Student: Which surface does this antibody Fv cover? The target is an AbrB/MazE/SpoVT family DNA-binding domain-containing protein from Bacillus, possibly just one domain of it.

Target sequence: MTIIKKIDKNGQITIPKDMLRELNFKDGLFVSVYRRQHLIIIEQKVNDAVSQCVLRNGRVSVPVELRYLLKIDNFTRLEVNVCLSTQKVFIKPLLQ

Starting heavy (HC) and light (LC) variable domains: VH: QVQLQESGPGLVAPSQSLSITCTVSGFSLTSSVVNWVRQPPGKGLEWLGMIAPRGKTYYNSALKSRLSISKDNSKSQVFLKMNSLHTDDTARYYCARHNRSSSYYWGQGTTLTVSS VL: DIVLTQSPASLSASVGETVTITCRASGNNFVEIAWYQQKQGKSPQLLVYSNTKTADGVPSRFSGSGSGTQYSLKINSLQPEDFGSYYCQHHMSDYSTFGGGTKLEIK

Modelled complex:
């Protein structure tokens, strides 16, 4: 099931609550947010990374570097999906 | 230590139903996804379906009408049910858990033979 | 659904040779490839995940590569214990699928 979202004015994306529930991602979870090719990946943080992102009120900040590299602004449509087996959220910017 | 062990009937007649149990230890079914995979003799791996921590199930679209996956979190058991068996369903059946970062744990599998 | 086309279906090589097994995806949306080794009579064992990341305890002679729709598993300097079958796998939110497999025989 594909869900479309946008980045808000604070650089955050809201992850659908059904996806968070299926992943069992709870408020306050530390997450890693990174790029793979044209995708943004969100997963539970497993290492001490320099940058930290937190899942709060269903929202995750998308680092400004990733938004710049993938040319994401507040109008960019973002396709959100999950891989339950690997416990990852995949975000694909839709062109234009 | 993470372990998965499949148990099933071994031999079943065509048109009957199958029930295979995956008993797990070393992890909680409320925090992990469990997959079912089969392998016919001498053939490749075929994904059957999975059950998520909160109990939502997903199935191979070609087999969906005949499959049902469920679990009992308190008994640490996952169940695979398949209806209307054919001889083509003869295979080794595995349950498997993904590790998020680096390791993937399979059961040793259990063989199902569908024969009259 | 994404279909994985794995090649070759079988392969013979000598100890010390380098071999490459390929996996082609029918589309490039959300493609994330894992590679497994399966020895006869045994359960599959993870070699590579997330396209290029080697699993813990896997010898460095195994490496994954690829992007888009083309993915490869490379085995440098084959050892006798590398006999067996190899499978690529794709994971999605609501399904998973395997490539057809490659049987590796050592001359």
């Amino acid at each position: 099931m594909t869900i479309i979202k946008k980045i808000d004015k604070n650089g955050q994306i809201t992850i659908p609550k059904d996806m968070l529930r299926e992943l069992n991602f709870k408020d306050g979870l530390f997450v890693s947010v990174y790029r793979r090719q044209h995708l943004i990946i969100i997963e539970q943080k497993v290492n001490d990374a320099v940058s930290q992102c937190v899942l709060r009120n269903g929202r995750v900040s998308v680092p400004v570097e990733l938004r710049y590299l993938l040319k994401i602004d507040n109008f960019t449509r973002l396709e959100v999906n999950v891989c339950l087996s690997t416990q990852k959220v995949f975000i694909k910017p839709l062109l234009q | 230590q993470v372990q998965l062990q499949e148990s099933g009937p071994g031999l079943v007649a065509p048109s009957q139903s199958l029930s295979i149990t995956c008993t797990v230890s070393g992890f909680s079914l409320t925090s992990s996804v469990v997959n079912w995979v089969r392998q016919p003799p001498g053939k490749g791996l075929e994904w059957l379906g999975m059950i998520a921590p909160r109990g939502k199930t997903y199935y191979n679209s070609a087999l969906k009408s005949r499959l049902s996956i469920s679990k009992d979190n308190s008994k640490s058991q996952v169940f695979l049910k398949m209806n209307s068996l054919h001889t083509d369903d003869t295979a080794r059946y595995y349950c498997a858990r993904h590790n998020r970062s680096s390791s993937y744990y399979w059961g040793q599998g259990t063989t199902l033979t569908v024969s009259s | 659904d994404i279909v994985l086309t794995q090649s070759p279906a079988s392969l013979s090589a000598s100890v010390g040779e380098t071999v490459t097994i390929t996996c082609r995806a029918s589309g490039n949306n959300f493609v994330e490839i894992a590679w497994y080794q399966q020895k006869q009579g045994k359960s599959p064992q993870l070699l590579v995940y997330s396209n290029t990341k080697t699993a813990d305890g896997v010898p460095s002679r195994f490496s994954g590569s690829g992007s888009g729709t083309q993915y490869s598993l490379k085995i440098n300097s084959l050892q006798p214990e590398d006999f067996g079958s190899y499978y690529c796998q794709h994971h999605m939110s609501d399904y998973s699928t395997f490539g057809g497999g490659t049987k590796l025989e050592i001359k």

Tutor: The LC lies across target strands bearing Arg36, Lys88 and Phe90. The HC reaches a helix at Arg21 and Glu22, and both chains meet the loop from Leu84 to Thr86. Numbering is sequential along each chain, and residues without an HC or LC label are the target's. Every structure and every effect on binding here is a computational call, not a measurement.

Student: I can only afford variants that improve binding. Does LC Asp94Thr qualify?

Tutor: It qualifies; predicted binding rises sharply, making it the incumbent, our best design so far. In CDR-L3, the aspartate only grazes target Met1, and threonine has no lasting contact. Elsewhere, LC His91 gains a hydrogen bond to Ser85 while HC His98 loses its hold there, and the HC Thr30 backbone bonds to Asn24. Shedding an unpaired charge may help, but the contacts don't explain so large a gain.

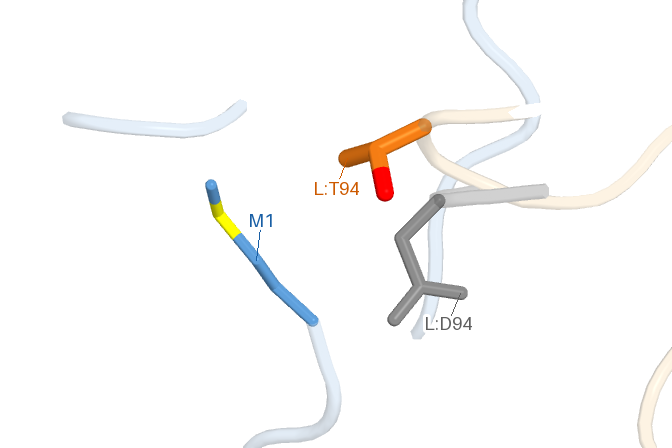
LC Asp94Thr near target Met1, with the old side chain gray, the new one orange and target residues blue. These views use one predicted model apiece and draw its polar contacts as dashes; the text goes by what most predictions agree on, which may be fewer bonds.

Student: Assess whether HC Pro53Ile/Lys56Asn/Arg100Gly damages binding.

Tutor: It doesn't; predicted binding improves, and all three carry forward. In CDR-H2, isoleucine rests against target Asn24 as proline did, while HC Asn56 hydrogen-bonds to Glu22, which lysine merely lay against. In CDR-H3, glycine gives up arginine's bond to Gln44 and contact with Val46. The new Glu22 bond may contribute, but no mutation can be credited alone.

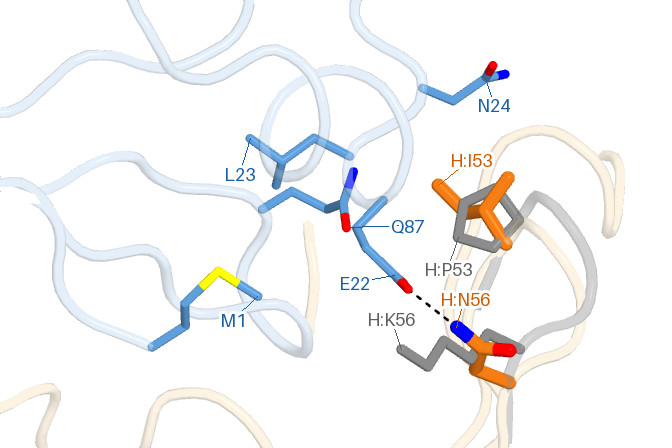
HC Pro53Ile/Lys56Asn with target Glu22, Leu23 and Asn24.

Student: Can LC Glu32Tyr out-bind the incumbent?

Tutor: No, it is predicted to fall short. This CDR-L1 glutamate forms salt bridges with target Arg36 and Lys88 and a hydrogen bond to Thr86. Tyrosine lies against Thr86 and Phe90 and hydrogen-bonds to Lys88, but both salt bridges go, as do the bonds from LC Val31 to Arg36 and LC Ser50 to Lys88. A neutral ring seems a poor substitute for an acid between two positive charges.

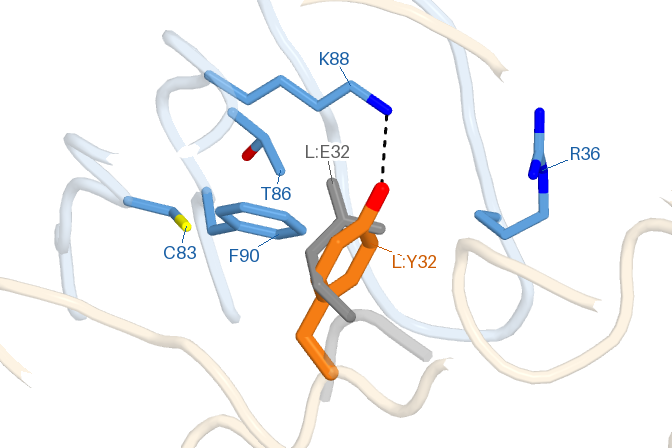
LC Glu32Tyr among target Arg36, Thr86, Lys88 and Phe90.

Student: Is HC Tyr58Glu a stronger binder than the incumbent?

Tutor: No, it is modelled as far weaker. The CDR-H2 tyrosine covers target Leu84, whereas glutamate finds no stable partner. Hydrogen bonds from HC Asn35 to Ser85, HC Asn56 to Glu22 and LC Ser93 to Leu84 also disappear. I infer that the ring shields this hydrophobic leucine and steadies the neighbouring contacts.

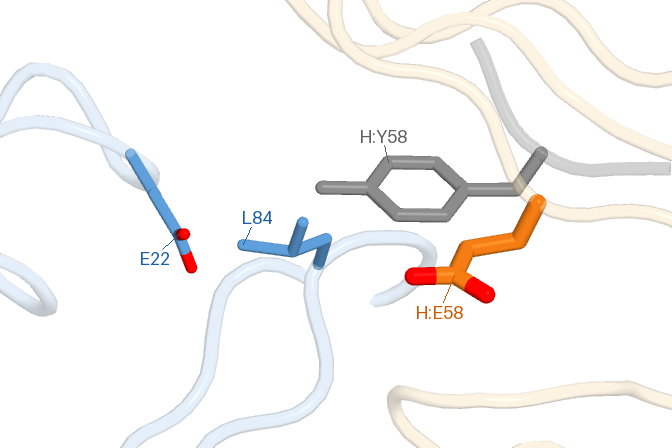
HC Tyr58Glu with target Glu22 and Leu84.

Student: Rate HC Arg54Asn with LC Phe30Leu/Ser50Gly/Ser93Asn as a modification.

Tutor: Most likely neutral for predicted binding, so the incumbent stays. HC Asn54 removes a positive charge near target Arg21 and Lys26, and LC Asn93 adds a backbone bond with Val82. LC Leu30 keeps Leu39 and Asn81 but loses the phenylalanine's reach to Glu79, Phe90 and Lys92. LC Gly50 trades a bond to Lys88 for a backbone bond to Arg36. Gains and losses may cancel.

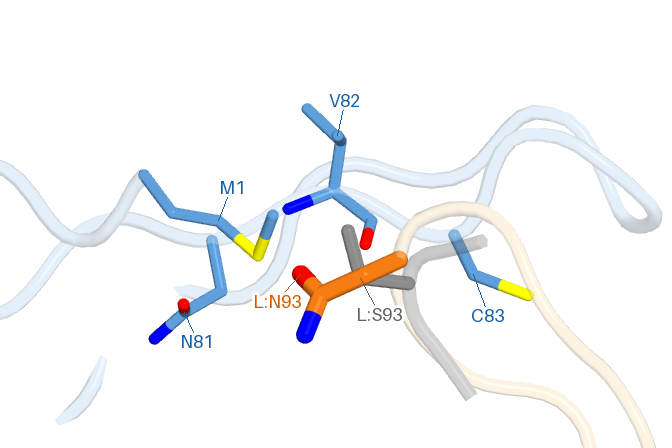
LC Ser93Asn beside target Asn81, Val82 and Cys83.

Student: On my budget, does HC Ser101Met with LC Asn51Ser/Ser93Asn qualify as an improvement?

Tutor: It doesn't; predicted binding goes down. HC Met101 reaches target Val46, where serine had no steady partner. LC Ser51 turns a glancing contact with Arg36 into a hydrogen bond, and LC Asn93 again pairs backbones with Val82 as well as Leu84. These added contacts leave the decline unexplained.

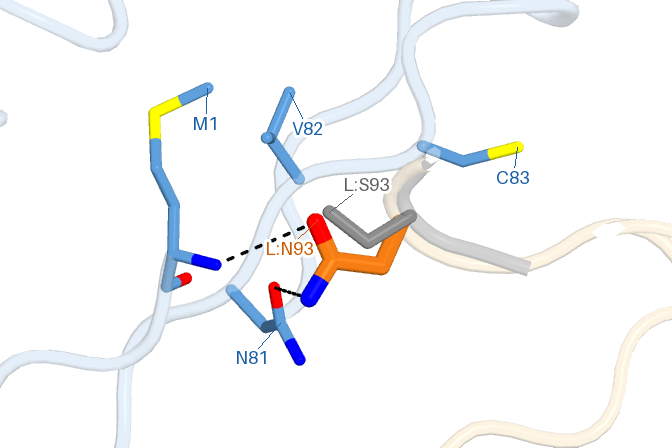
LC Ser93Asn with target Met1, Asn81, Val82 and Cys83.

Student: Does HC Thr30Leu/Asn35Arg/Tyr58His with LC Glu32Gln damage binding?

Tutor: It does; predicted binding suffers badly. No reliable docked arrangement emerges, so I can only describe what is at stake. In the incumbent, the HC Thr30 backbone bonds to target Asn24, HC Asn35 bonds to Ser85, HC Tyr58 covers Leu84, and LC Glu32 bridges Arg36 and Lys88. Glutamine lacks the charge for those bridges, but the blame cannot be apportioned.

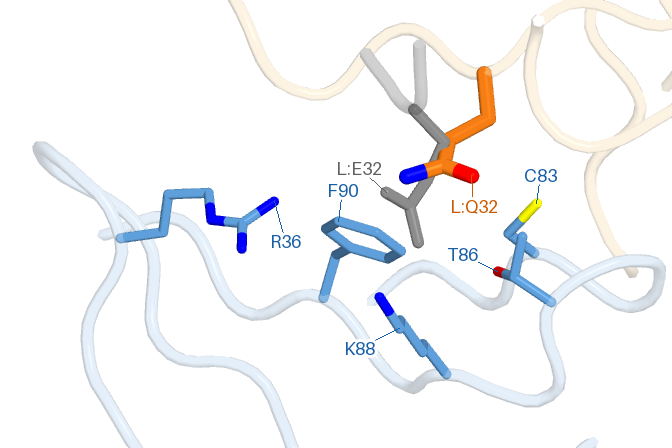
LC Glu32Gln with target Arg36, Thr86, Lys88 and Phe90.

Student: Can HC Asn99Ser/Ser101Asn with LC Ser50Thr out-bind the incumbent?

Tutor: No, it is expected to bind less well. HC Ser99 loses the asparagine's backbone pairing with target Ser85, and HC position 101 stays without a steady partner. LC Thr50 leans on Arg36 instead of bonding to Lys88, and the LC Val31 backbone bond to Arg36 goes. These losses plausibly outweigh a new bond from LC Asn29 to Lys92.

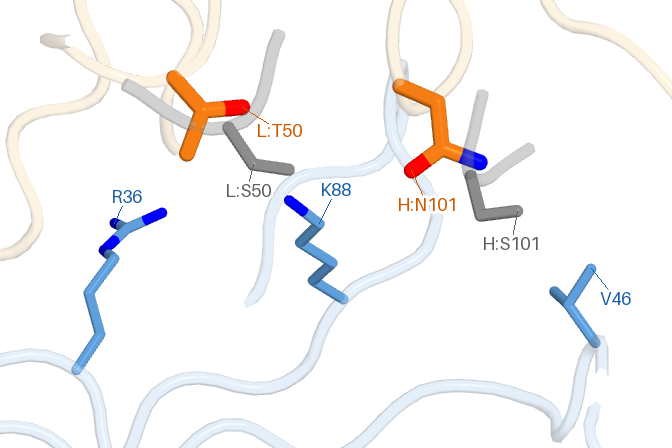
LC Ser50Thr and HC Ser101Asn with target Arg36, Val46 and Lys88.

Student: Is HC Tyr58Arg/His98Arg with LC Glu32Leu stronger than the incumbent?

Tutor: No, far weaker by prediction, and its placement is too uncertain to read contacts from. It removes both the ring over target Leu84 and the acid between Arg36 and Lys88. It also puts a long, charged side chain where HC His98 just skims Ser85 and Thr86. Any of these could contribute.

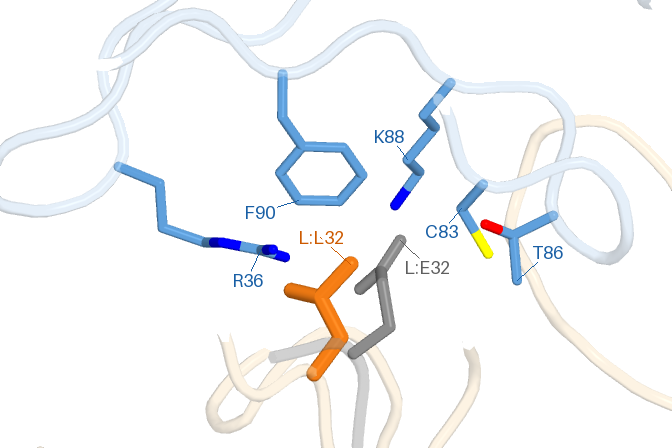
LC Glu32Leu, laid onto the earlier design's pose, with target Arg36, Thr86, Lys88 and Phe90.

Student: How would you rate HC Thr30Ser with LC Asn29Thr/Val31Ile/His91Arg?

Tutor: Most likely very harmful, according to the prediction. The backbone bonds from HC position 30 to target Asn24 and from LC position 31 to Arg36 vanish, and LC Thr29 loses even the asparagine's faint contacts. LC Arg91 only brushes Cys83 and Ser85, whereas histidine sat against Thr86. Arginine may fit poorly beside this loop, though it isn't tested alone.

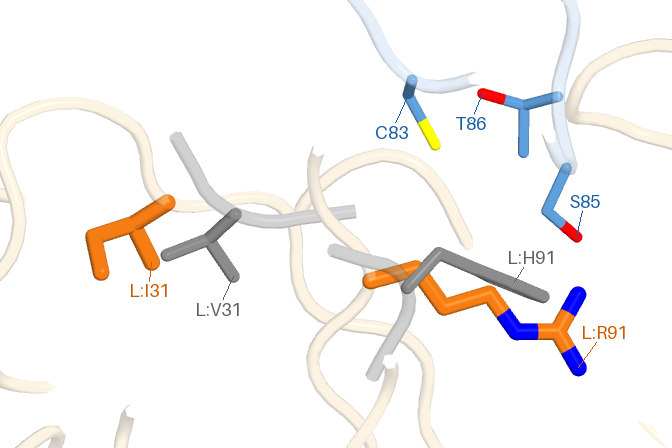
LC His91Arg/Val31Ile with target Cys83, Ser85 and Thr86.

Student: Does HC Ser31Asp/Ala52Ser/Gly100Ser with LC Asn29Phe earn a place in my budget?

Tutor: It does; predicted binding goes up, and this becomes the incumbent. All four positions previously made little or no contact. HC Asp31 now bonds to target Asn24 and, through its backbone, Gln87. HC Ser52 bonds to Glu22, while HC Ser100 bonds to Glu43 and pairs backbones with Thr86. LC Phe29 spreads over Glu79, Asn81, Phe90 and Lys92, taking over Glu79 and Lys92 from LC Phe30. Small hydroxyls suit the acids, and a ring suits the broad strand face, but the credit belongs to the set.

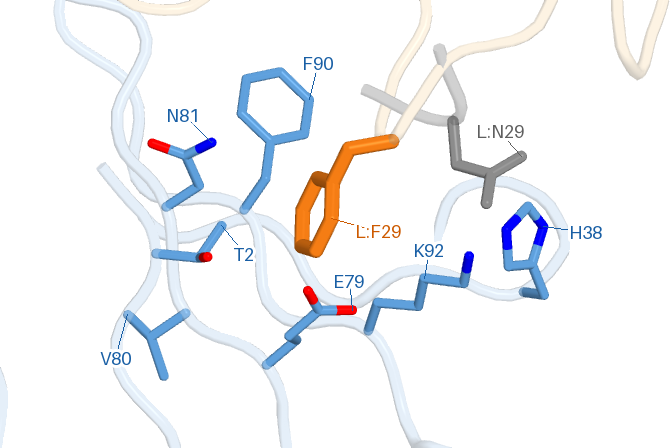
LC Asn29Phe against target Glu79, Asn81, Phe90 and Lys92.

Student: Assess whether HC Thr30Arg/Tyr58Ala with LC Ser93Ala harms binding.

Tutor: It does; computed binding drops steeply. HC Arg30 loses the threonine's light touch on target Asn24, and HC Ala58 no longer covers Leu84. LC Ala93 lacks the serine's bonds to Asn81 and the backbones of Val82 and Leu84. HC His98 gains contacts with Ser85, but HC Val33 and HC Asn35 lose theirs. A loosened grip on this loop is a plausible cause.

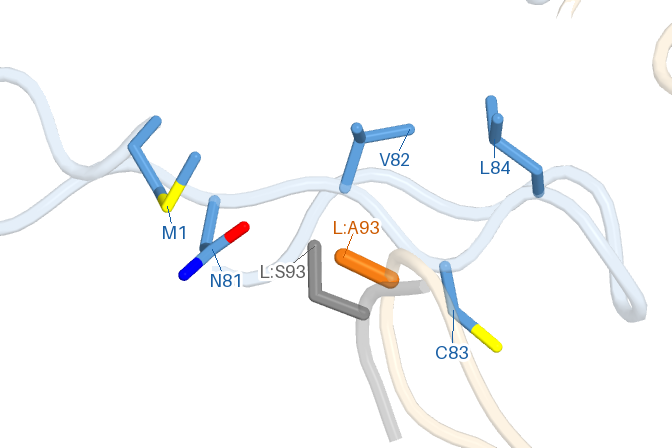
LC Ser93Ala beside target Asn81, Val82, Cys83 and Leu84.

Student: Can LC Met92Tyr out-bind the incumbent?

Tutor: No, it falls short in the prediction. Both side chains scarcely reach target Cys83, but neighbouring LC Ser93 loses its bonds to Asn81 and Val82. The bulkier ring may shift CDR-L3, so even a residue with little contact can matter.

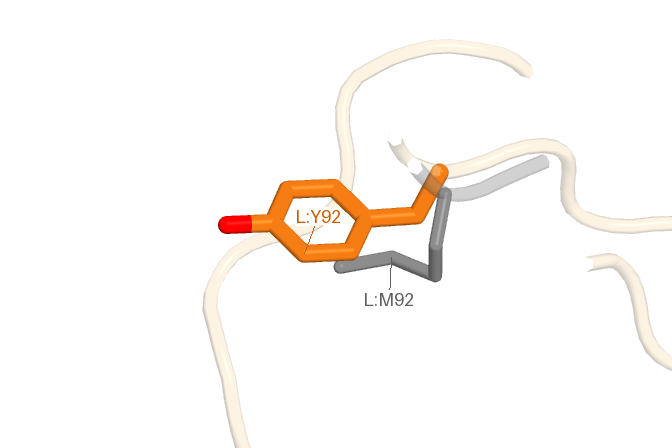
LC Met92Tyr, with no target residue close enough to be drawn.

Student: Is HC Asp31Thr a stronger binder than the incumbent?

Tutor: No, it is predicted to be equivalent, so aspartate stays. This CDR-H1 position loses its hydrogen bond to target Asn24 but keeps its backbone bond to Gln87. The Asn24 bond therefore seems dispensable.

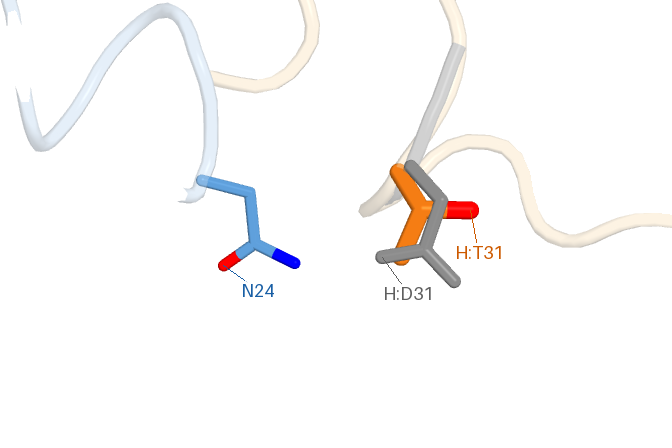
HC Asp31Thr near target Asn24.

Student: Rate HC Asp31Gln as a modification.

Tutor: Most likely neutral for predicted binding, and the incumbent stands. Again the bond to target Asn24 goes while the backbone bond to Gln87 persists. Three different polar side chains fare alike, suggesting that the negative charge adds little here.

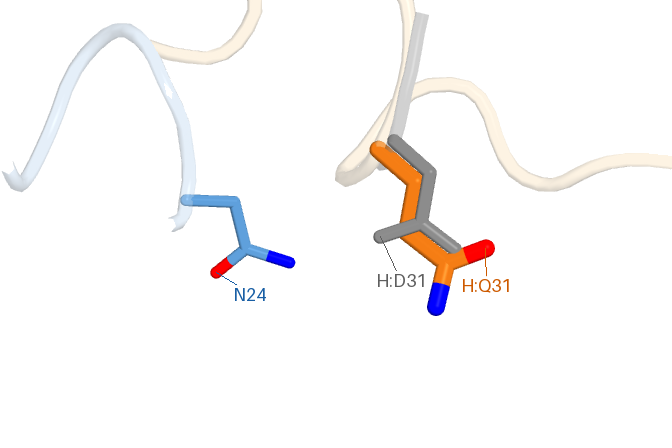
HC Asp31Gln near target Asn24.

Student: Which design is best overall?

Tutor: The incumbent, carrying HC Ser31Asp/Ala52Ser/Pro53Ile/Lys56Asn/Arg100Ser and LC Asn29Phe/Asp94Thr. It is predicted to bind far better than the start, with a confidently modelled interface.

Its sequences: VH: QVQLQESGPGLVAPSQSLSITCTVSGFSLTDSVVNWVRQPPGKGLEWLGMISIRGNTYYNSALKSRLSISKDNSKSQVFLKMNSLHTDDTARYYCARHNSSSSYYWGQGTTLTVSS VL: DIVLTQSPASLSASVGETVTITCRASGNFFVEIAWYQQKQGKSPQLLVYSNTKTADGVPSRFSGSGSGTQYSLKINSLQPEDFGSYYCQHHMSTYSTFGGGTKLEIK

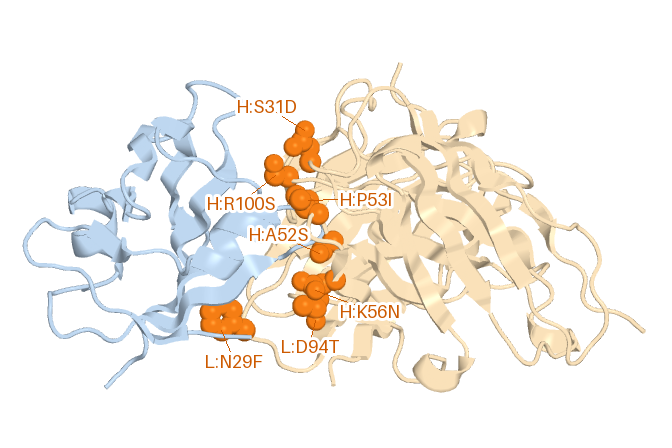
The whole final complex, with the target pale blue, the binder pale orange and side chains that differ from the start as orange spheres.

Student: So what does this target want from a binder?

Tutor: The predictions favor an acid at LC 32 between target Arg36 and Lys88, tyrosine at HC 58 over Leu84, and threonine rather than aspartate at LC 94. Those preferences rest on single mutations. Evidence from combined mutations favors aromatics at LC 29 and 30 over the Phe90 face, and small polar side chains at HC 52 and 56 for Glu22, HC 100 for Glu43, and LC 93 for Asn81 and Val82. HC 31 tolerates several polar residues.

They argue against losing the LC 32 charge or the HC 58 tyrosine, against tyrosine at LC 92 and, less certainly, against new arginines beside the target's Leu84 to Thr86 loop.